# Designing a nanobody against a GyrI-like protein

The target is a GyrI-like domain-containing protein from an unclassified Paenibacillus.

Target sequence: MQEPSIQEVTRPAMSAIVMKVPCSGDEVRKAWRELQPRIAGLDGVNREQGFVFVPEWQWADGVKDLWVGVEVAPDIPRQNVPAGAELLALPARTYATVRAQGNRQQMYEAYDALGAWFRDTGRVRDVSEGSFSLEANSLQPVNPFDIPADEIDEFDFHIYAPIRA

Starting nanobody, numbered sequentially along the chain: EVQLVESGGGLVQPGGSLRLSCAASGYTSIIDIMGWYRQAPGKGREFVAAISYGGKTNYADSVKGRFTISRDNSKNTVYLQMNSLRAEDTAVYYCAAKAVGLMASDYWGQGTQVTVSS

In silico complex, binder last:
Amino acid sequence: MQEPSIQEVTRPAMSAIVMKVPCSGDEVRKAWRELQPRIAGLDGVNREQGFVFVPEWQWADGVKDLWVGVEVAPDIPRQNVPAGAELLALPARTYATVRAQGNRQQMYEAYDALGAWFRDTGRVRDVSEGSFSLEANSLQPVNPFDIPADEIDEFDFHIYAPIRA
Amino acid sequence: EVQLVESGGGLVQPGGSLRLSCAASGYTSIIDIMGWYRQAPGKGREFVAAISYGGKTNYADSVKGRFTISRDNSKNTVYLQMNSLRAEDTAVYYCAAKAVGLMASDYWGQGTQVTVSS
Repeated sequence: MQEPSIQEVTRPAMSAIVMKVPCSGDEVRKAWRELQPRIAGLDGVNREQGFVFVPEWQWADGVKDLWVGVEVAPDIPRQNVPAGAELLALPARTYATVRAQGNRQQMYEAYDALGAWFRDTGRVRDVSEGSFSLEANSLQPVNPFDIPADEIDEFDFHIYAPIRA
Repeated sequence: EVQLVESGGGLVQPGGSLRLSCAASGYTSIIDIMGWYRQAPGKGREFVAAISYGGKTNYADSVKGRFTISRDNSKNTVYLQMNSLRAEDTAVYYCAAKAVGLMASDYWGQGTQVTVSS
């Protein structure tokens, strides 16, 4: 049995083409499917990963929204952003990260380990306006966005939780 | 998977108190809102109280001032302190949780019976 390992990493600034949806795994999957044909011909798209962005500033009142999309080159022309999508820009920042790997229970344990890490280290999660946590999903060999939420039970993604400087 | 297990229900006289607990098995920081709903015989399920991960609470008007929701994130547990119980509070009480991320969904417990009777 392998315990989740928490690491601190600094990610560079990031740009993404995203769709904002109600906080629901089904809505995320629907938006993902709508987005793919609209970006299929674009240059500068990272097609190896799919991201779910969780708005950290909403935790106090309850998370209402999720953003789902793909990382893009920072110089992508605004006219290349499809209708119904937007460009999300995140600054460089430091995150606590963990790999969520295995079945549902193991995925939940990775999230629990991340939460415990903040409690045990005294580090403070950045919940300020515009701060996101990230779920960075590999799209190969199995694309999790193609699997219904009630059927998926194999996970392999990285969670990034922002640390307050 | 996230599983919600309620406890603390029972039979109590009017004016009495009960404390409900709901333990999340596999509860994680992805669980944002936890709360309680109830269903009386022959009626629909109705909202009782909710609490966000950050501790913000909301109550149905019918329970304000009598019920208090709290959570202990270190124990993955939400509580409902029910005081000044009335016959109309008789219901099955369900714990509910809402997750975020790709697995964002609503999760429900099996329910615990609260009966207020002389």

All structures and binding effects here are computed predictions that only experiments could confirm.

## Step 1

Q: How does D32N/M103L affect complex formation with the target?

A: Complex formation is predicted to be favoured, and this design becomes the incumbent, the best so far, on which later replacements build. In CDR1, N32 keeps the hydrogen bond to target V63's backbone and adds one to W59's, plausibly because an amide can donate where aspartate cannot. In CDR3, L103 trades target I152 for M107 while staying against A149 and F155. Neither replacement can be credited alone.

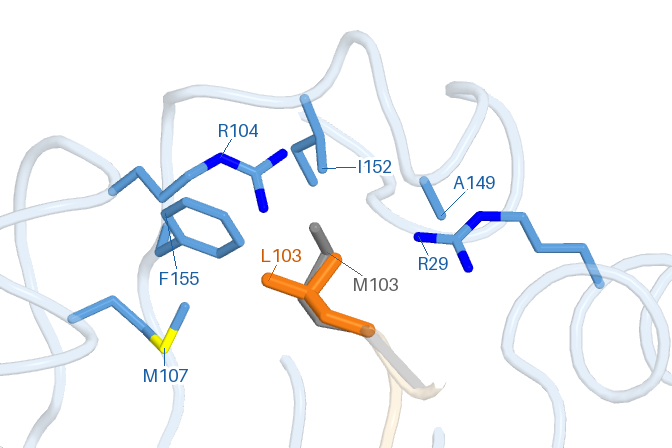
M103L, with the old side chain gray, the new one orange, and target residues, including M107, A149, I152 and F155, blue. Dashes in these pictures mark polar contacts in a single prediction; the discussion ignores those that don't recur across predictions.

## Step 2

Q: True or false: S29R/N32V/G54Y weakens binding.

A: True, predicted binding weakens, and the incumbent stays. In CDR1, arginine loses serine's hydrogen bond to target D112, and V32 cannot reproduce asparagine's bonds to the target's W59 and V63 backbone. In CDR2, Y54 meets target W59 but gives up a backbone bond to A60. Together, these lost polar links probably explain the decline.

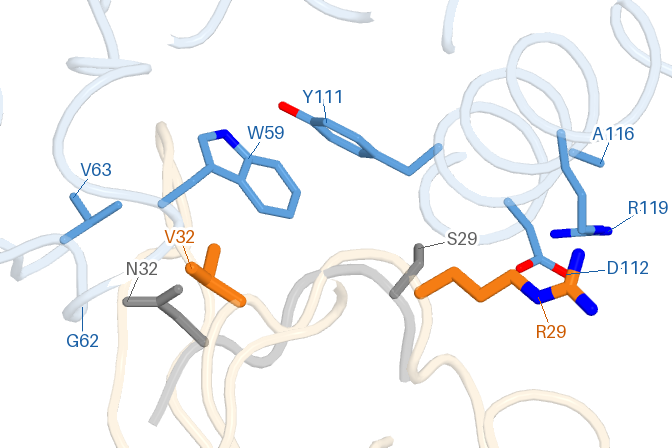
S29R and N32V with target W59, V63, Y111 and D112.

## Step 3

Q: What is the expected binding outcome of I30R/S52R/L102W?

A: Probably improved binding, and all three replacements carry forward. In CDR3, W102 keeps leucine's contacts with target V52, P144 and F145 and also reaches N137, I152, F155 and F157, suggesting a pocket with room for a large ring. In CDR1, R30 exchanges target Y108 for W59 and retains Y111. In CDR2, R52 bonds to the backbone of target D61 instead of A60. Their separate contributions are unresolved.

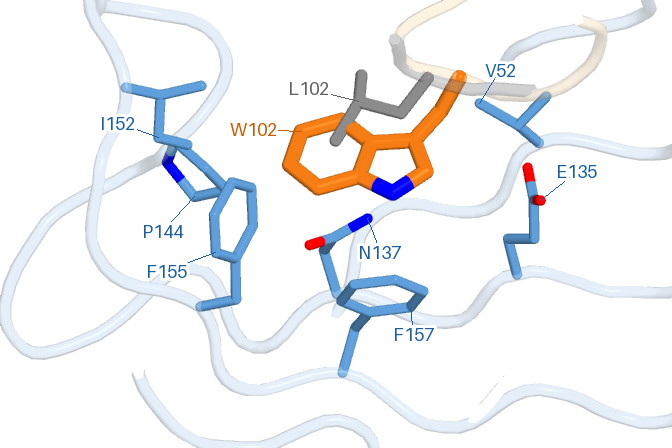
L102W among target V52, E135, N137, F155 and F157.

## Step 4

Q: Does Y27F/G101E/L103R make this binder stickier to the target?

A: No, it is predicted to be far less sticky, so the incumbent remains. The binder shifts, and CDR1's F27 loses tyrosine's contacts with target Q105 and Y108. In CDR3, E101 puts a negative charge near target E135, where glycine had none. R103 forms a salt bridge with that same glutamate but leaves target A149. Crowding charges into this largely hydrophobic region may be the problem.

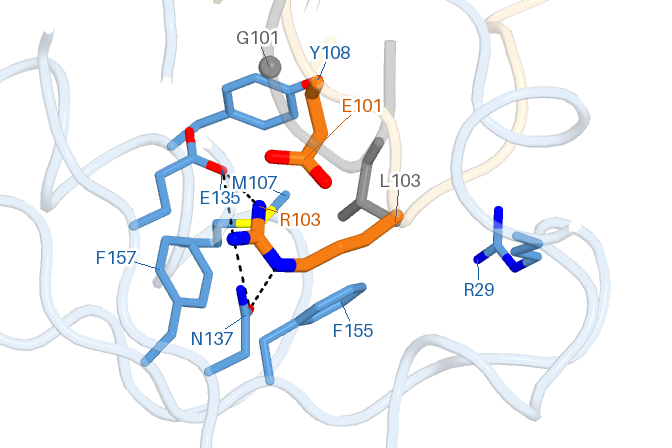
L103R and G101E with target M107, Y108, E135 and F155.

## Step 5

Q: Is Y27H/N32P/Y53R harmful or helpful?

A: Very harmful, by prediction, and the incumbent stands. The variant cannot be placed reliably, so only the old contacts offer clues. In CDR1, Y27 bonds to target Q105, and N32 makes bonds to the target backbone that proline's side chain cannot. In CDR2, Y53 rests against target W59. Disturbing any of these could matter.

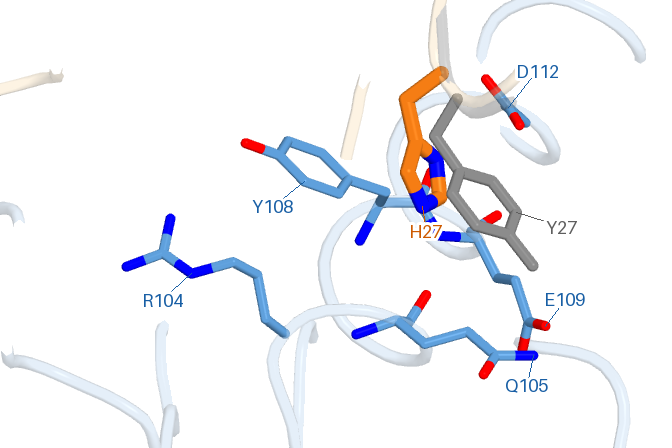
Y27H laid onto the earlier design's pose, near target Q105 and Y108.

## Step 6

Q: Predict the outcome of Y27D/V100T for complex formation.

A: Complex formation is predicted to be strongly disfavoured, and the pair is dropped. No dependable bound arrangement emerges. In the incumbent, CDR3's V100 nestles among target C23, W59 and V63, a nonpolar setting that may suit threonine's hydroxyl poorly. CDR1 also loses the ring that lies against target Y108, so the cause stays uncertain.

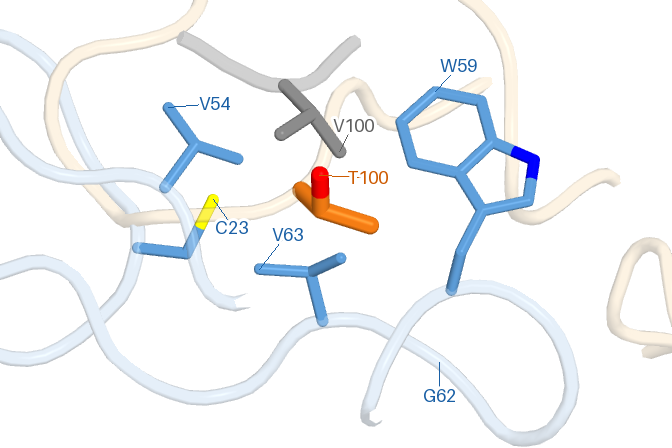
V100T laid onto the earlier design's pose, among target C23, V54, W59 and V63.

## Step 7

Q: True or false: Y27V/I31L/V100S makes the nanobody a weaker binder.

A: True, it is modelled as far weaker, with no trustworthy placement, and the incumbent holds. In the incumbent's CDR1, Y27 meets target Q105 and Y108, while I31 only grazes W59. Serine again puts a hydroxyl in V100's hydrophobic niche. This suggests binder position 100 prefers a nonpolar side chain, though it has not been changed alone.

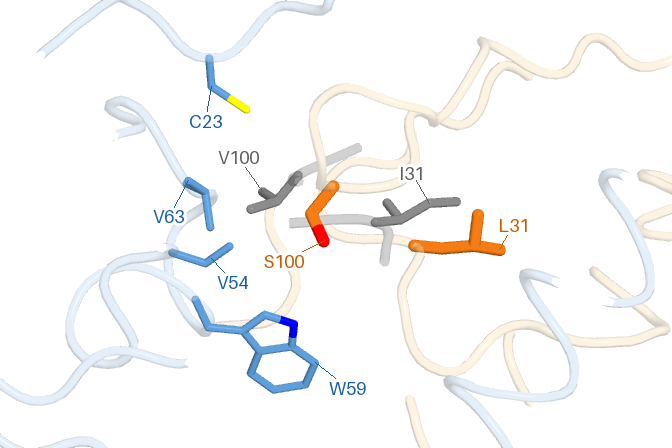
V100S and I31L with target C23, V54, W59 and V63.

## Step 8

Q: What binding outcome is expected from I33T?

A: Binding is expected to be about unchanged, so the incumbent keeps I33. This CDR1 isoleucine leans on target G62, which the smaller threonine hardly reaches. That loop contact apparently contributes little.

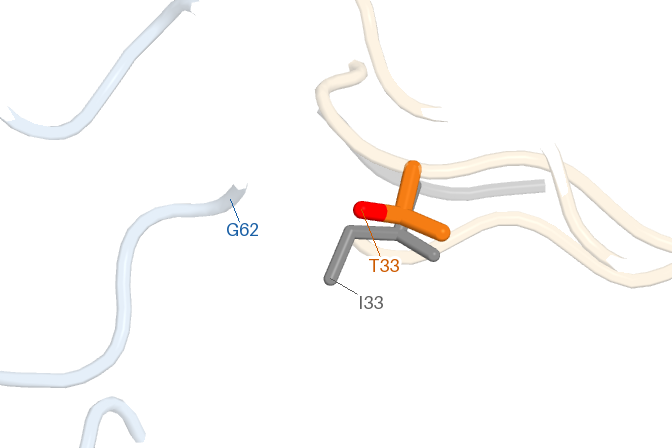
I33T beside target G62.

## Step 9

Q: Does S29N/W102S make the binder stickier?

A: No, less sticky in the prediction, and neither replacement is kept. In CDR1, N29 still bonds to target D112 and adds a bond to Y111's backbone. In CDR3, S102 hydrogen-bonds to target R29 and E135 but loses most of tryptophan's packing, including F145, F155 and F157. Extra hydrogen bonds seem not to repay an emptied pocket.

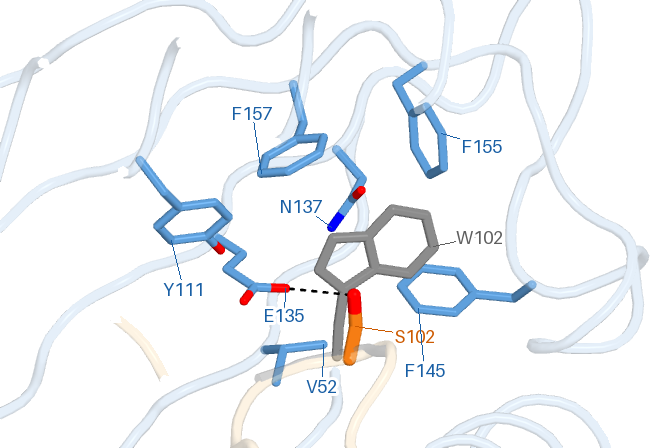
W102S with target V52, E135, F145, F155 and F157.

## Step 10

Q: Is R30Y/K56Y/A104T harmful or helpful?

A: Severely harmful, the prediction suggests, leaving the incumbent in place. The binder repositions, with CDR1's Y30 meeting target Y108 and D112 instead of W59 and Y111. CDR2's Y56 loses lysine's faint contact with target D61. In CDR3, T104 gives up alanine's fit against target C23 and S24 and its backbone bond to G25. A branched side chain may be too bulky there, although the other replacements could also drive the shift.

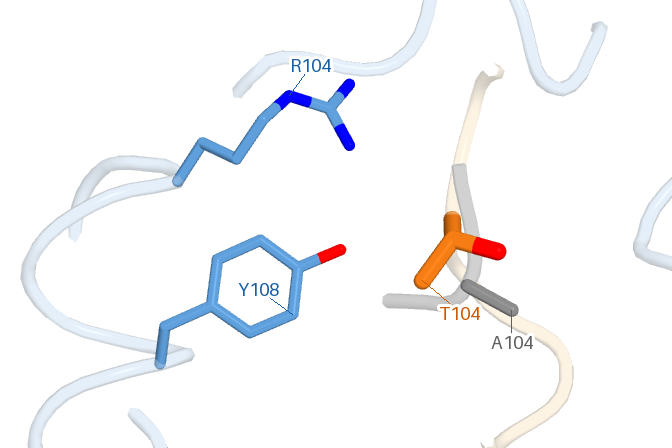
A104T near target R104 and Y108, with the old binder laid onto the new pose.

## Step 11

Q: Predict the effect of K56R on complex formation.

A: It is predicted to leave complex formation essentially unaffected, so K56 stays. This CDR2 lysine only brushes target D61, whereas arginine forms a salt bridge with it. Such pairs often gain little, since both charges must give up contact with water, and that may apply here.

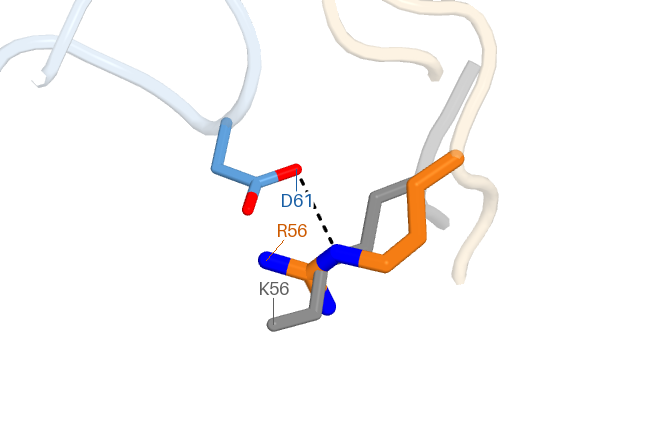
K56R beside target D61.

## Step 12

Q: True or false: R52K weakens binding to the target.

A: False; predicted binding barely shifts, and the incumbent retains R52. Lysine still lies against target D61 but lacks arginine's hydrogen bond to its backbone. That CDR2 bond seems dispensable, at least while a long, positive side chain remains.

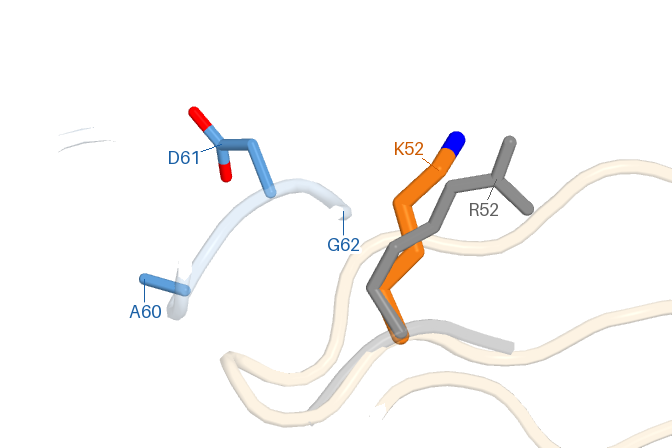
R52K with target A60, D61 and G62.

## Step 13

Q: What is the expected binding outcome of K56E/L103A?

A: Greatly diminished binding is expected, and the incumbent continues. CDR2's E56 finds a salt bridge with target K64. CDR3's A103 touches target M107 and F155 and makes a backbone bond to R104, but loses A149. Meanwhile, binder N32 loses its hold on target W59. A smaller hydrophobic anchor and a loosened CDR1 may outweigh the new polar contacts.

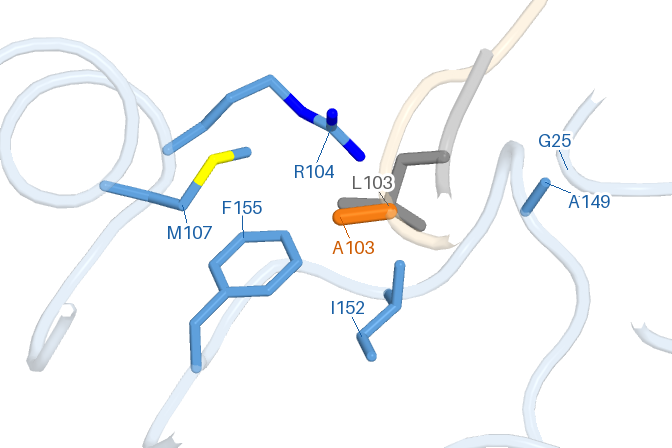
L103A with target R104, M107, A149 and F155.

## Step 14

Q: Does R30W make this binder stickier to the target?

A: No, it is computed to be less sticky, so R30 remains. In CDR1, arginine spans target W59 and Y111, whereas tryptophan keeps only Y111. A flexible, positively charged side chain can lie favourably against aromatic faces, and may bridge these rings better than a rigid indole.

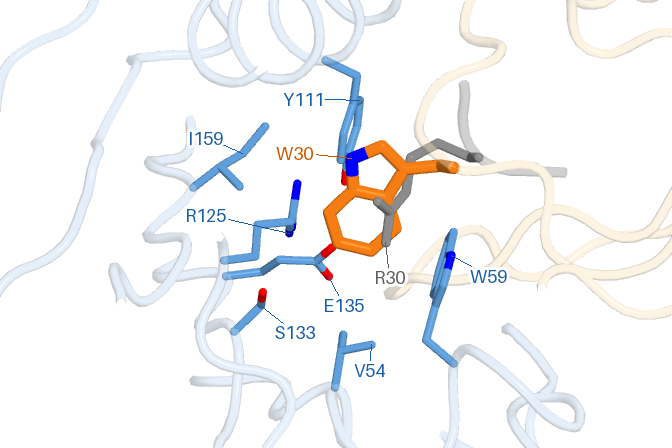
R30W with target W59, Y111 and R125.

## Step 15

Q: Is Y27N harmful or helpful?

A: Neither, according to the prediction, and the incumbent keeps Y27. Asparagine in this CDR1 position still touches target Y108 but loses the hydrogen bond to Q105. The tyrosine thus looks replaceable, hinting that the accompanying replacements mattered in steps 4 to 7, although other residues at position 27 need not behave like asparagine.

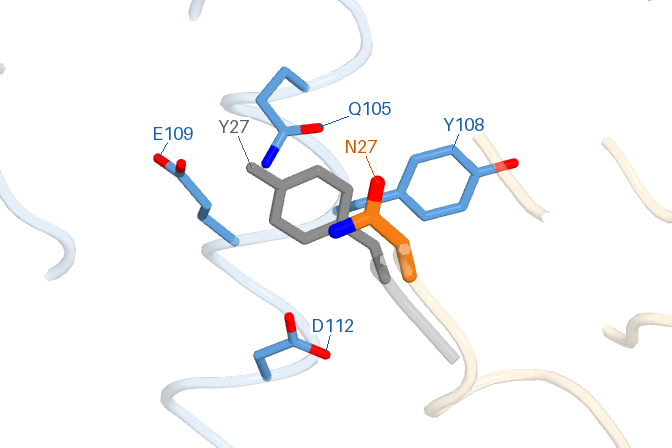
Y27N near target Q105, Y108 and D112.

## Step 16

Q: Predict the outcome of S29D for complex formation.

A: Complex formation is predicted to be strongly favoured, making this the new incumbent. The CDR1 serine hydrogen-bonds to target D112. Aspartate holds that residue through a backbone bond, settles against target Y111 and forms a salt bridge with R125. Framework residues E1 and V2 also regain contact with target Q105 and Y108. The gain belongs to this single replacement, with the new charge pair its likeliest source.

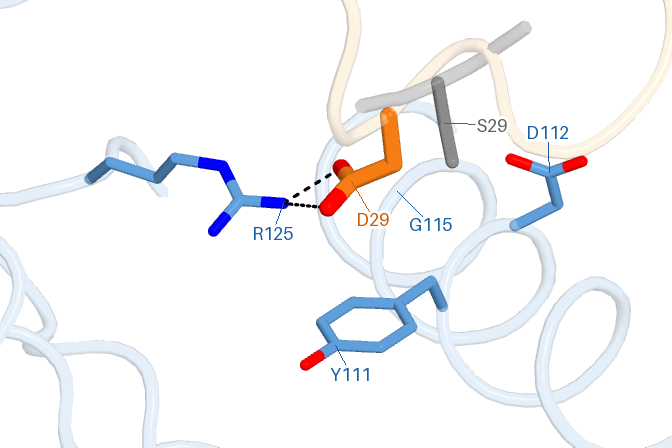
S29D with target Y111, D112, G115 and R125.

## Step 17

Q: True or false: R30I/W102T makes the nanobody a weaker binder.

A: True, predicted binding becomes far weaker, and the incumbent is unchanged. CDR1's I30 avoids arginine's closeness to the positive target R125 but trades W59 for Y108. CDR3's T102 retains backbone bonds to target R29 and E135, yet loses tryptophan's broad packing. Both losses plausibly contribute, in line with steps 9 and 14.

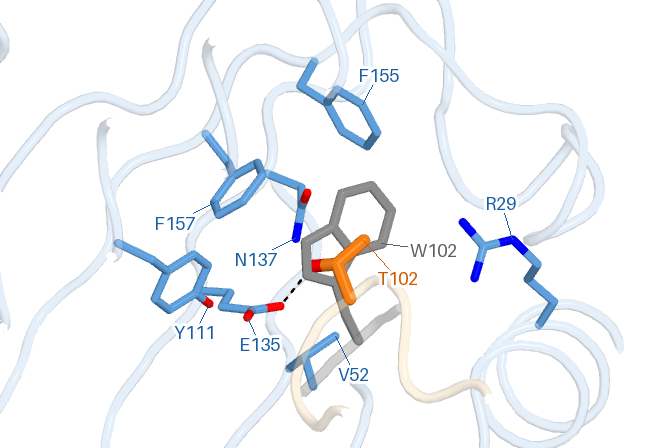
W102T with target R29, V52, E135, F155 and F157.

## Step 18

Q: What binding outcome is expected from I31Q/I33E/L103I?

A: Much poorer binding is expected, so the incumbent stays. In CDR1, Q31 and E33 lose the isoleucines' modest contacts with target W59 and G62. In CDR3, I103 keeps target F155 and gains F157 but leaves M107 and A149, while binder V100 and A104 both part from target C23. Isoleucine branches nearer the backbone than leucine and may distort the loop, though the polar CDR1 replacements could share the blame.

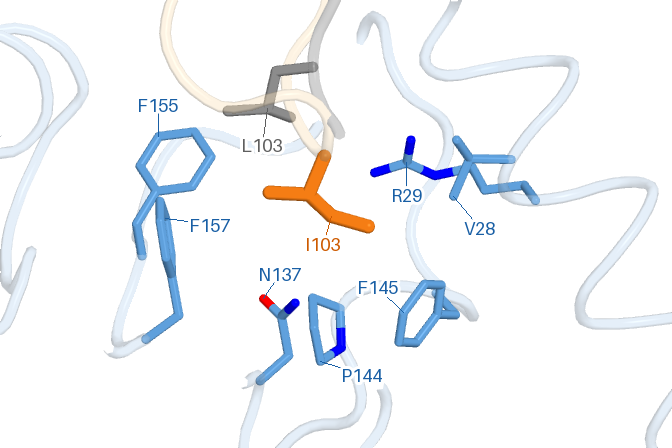
L103I with target R29, F145, F155 and F157.

## What this target wants

The best design overall carries S29D/I30R/N32/S52R/L102W/M103L, where N32 comes from D32N, and is predicted to bind far better than the start.

Final sequence: EVQLVESGGGLVQPGGSLRLSCAASGYTDRINIMGWYRQAPGKGREFVAAIRYGGKTNYADSVKGRFTISRDNSKNTVYLQMNSLRAEDTAVYYCAAKAVGWLASDYWGQGTQVTVSS

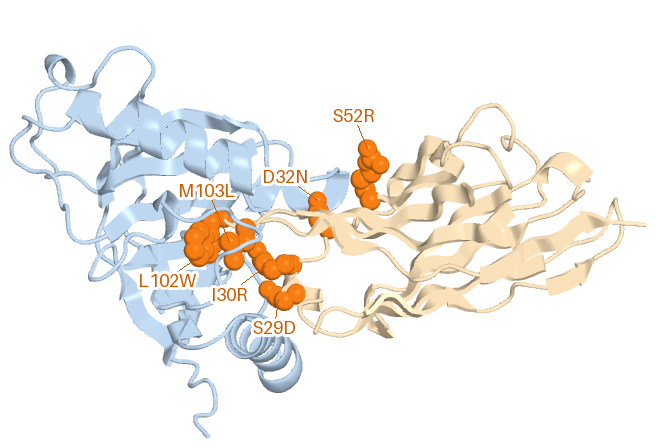
The whole final complex, with the target pale blue, the binder pale orange and side chains that differ from the start as orange spheres.

The predictions favour a hydrophobic CDR3. Binder W102 fills the pocket lined by target V52, P144, F155 and F157, binder L103 meets target M107 and A149, and binder V100 sits among target C23, W59 and V63. Small residues appear to suit binder positions 101 and 104. These preferences are inferred from combined replacements.

In CDR1, single replacements support aspartate at 29, facing target R125, and arginine at 30, spanning target W59 and Y111. Asparagine at 32 appears useful for bonding to the target backbone. Binder positions 27, 33, 52 and 56 each tolerate the one replacement tested alone there.

The predictions argue against shrinking the CDR3 anchors, making them polar, placing an acid beside target E135 or removing binder N32's hydrogen bonds. They favour new polar contacts that leave the hydrophobic packing intact.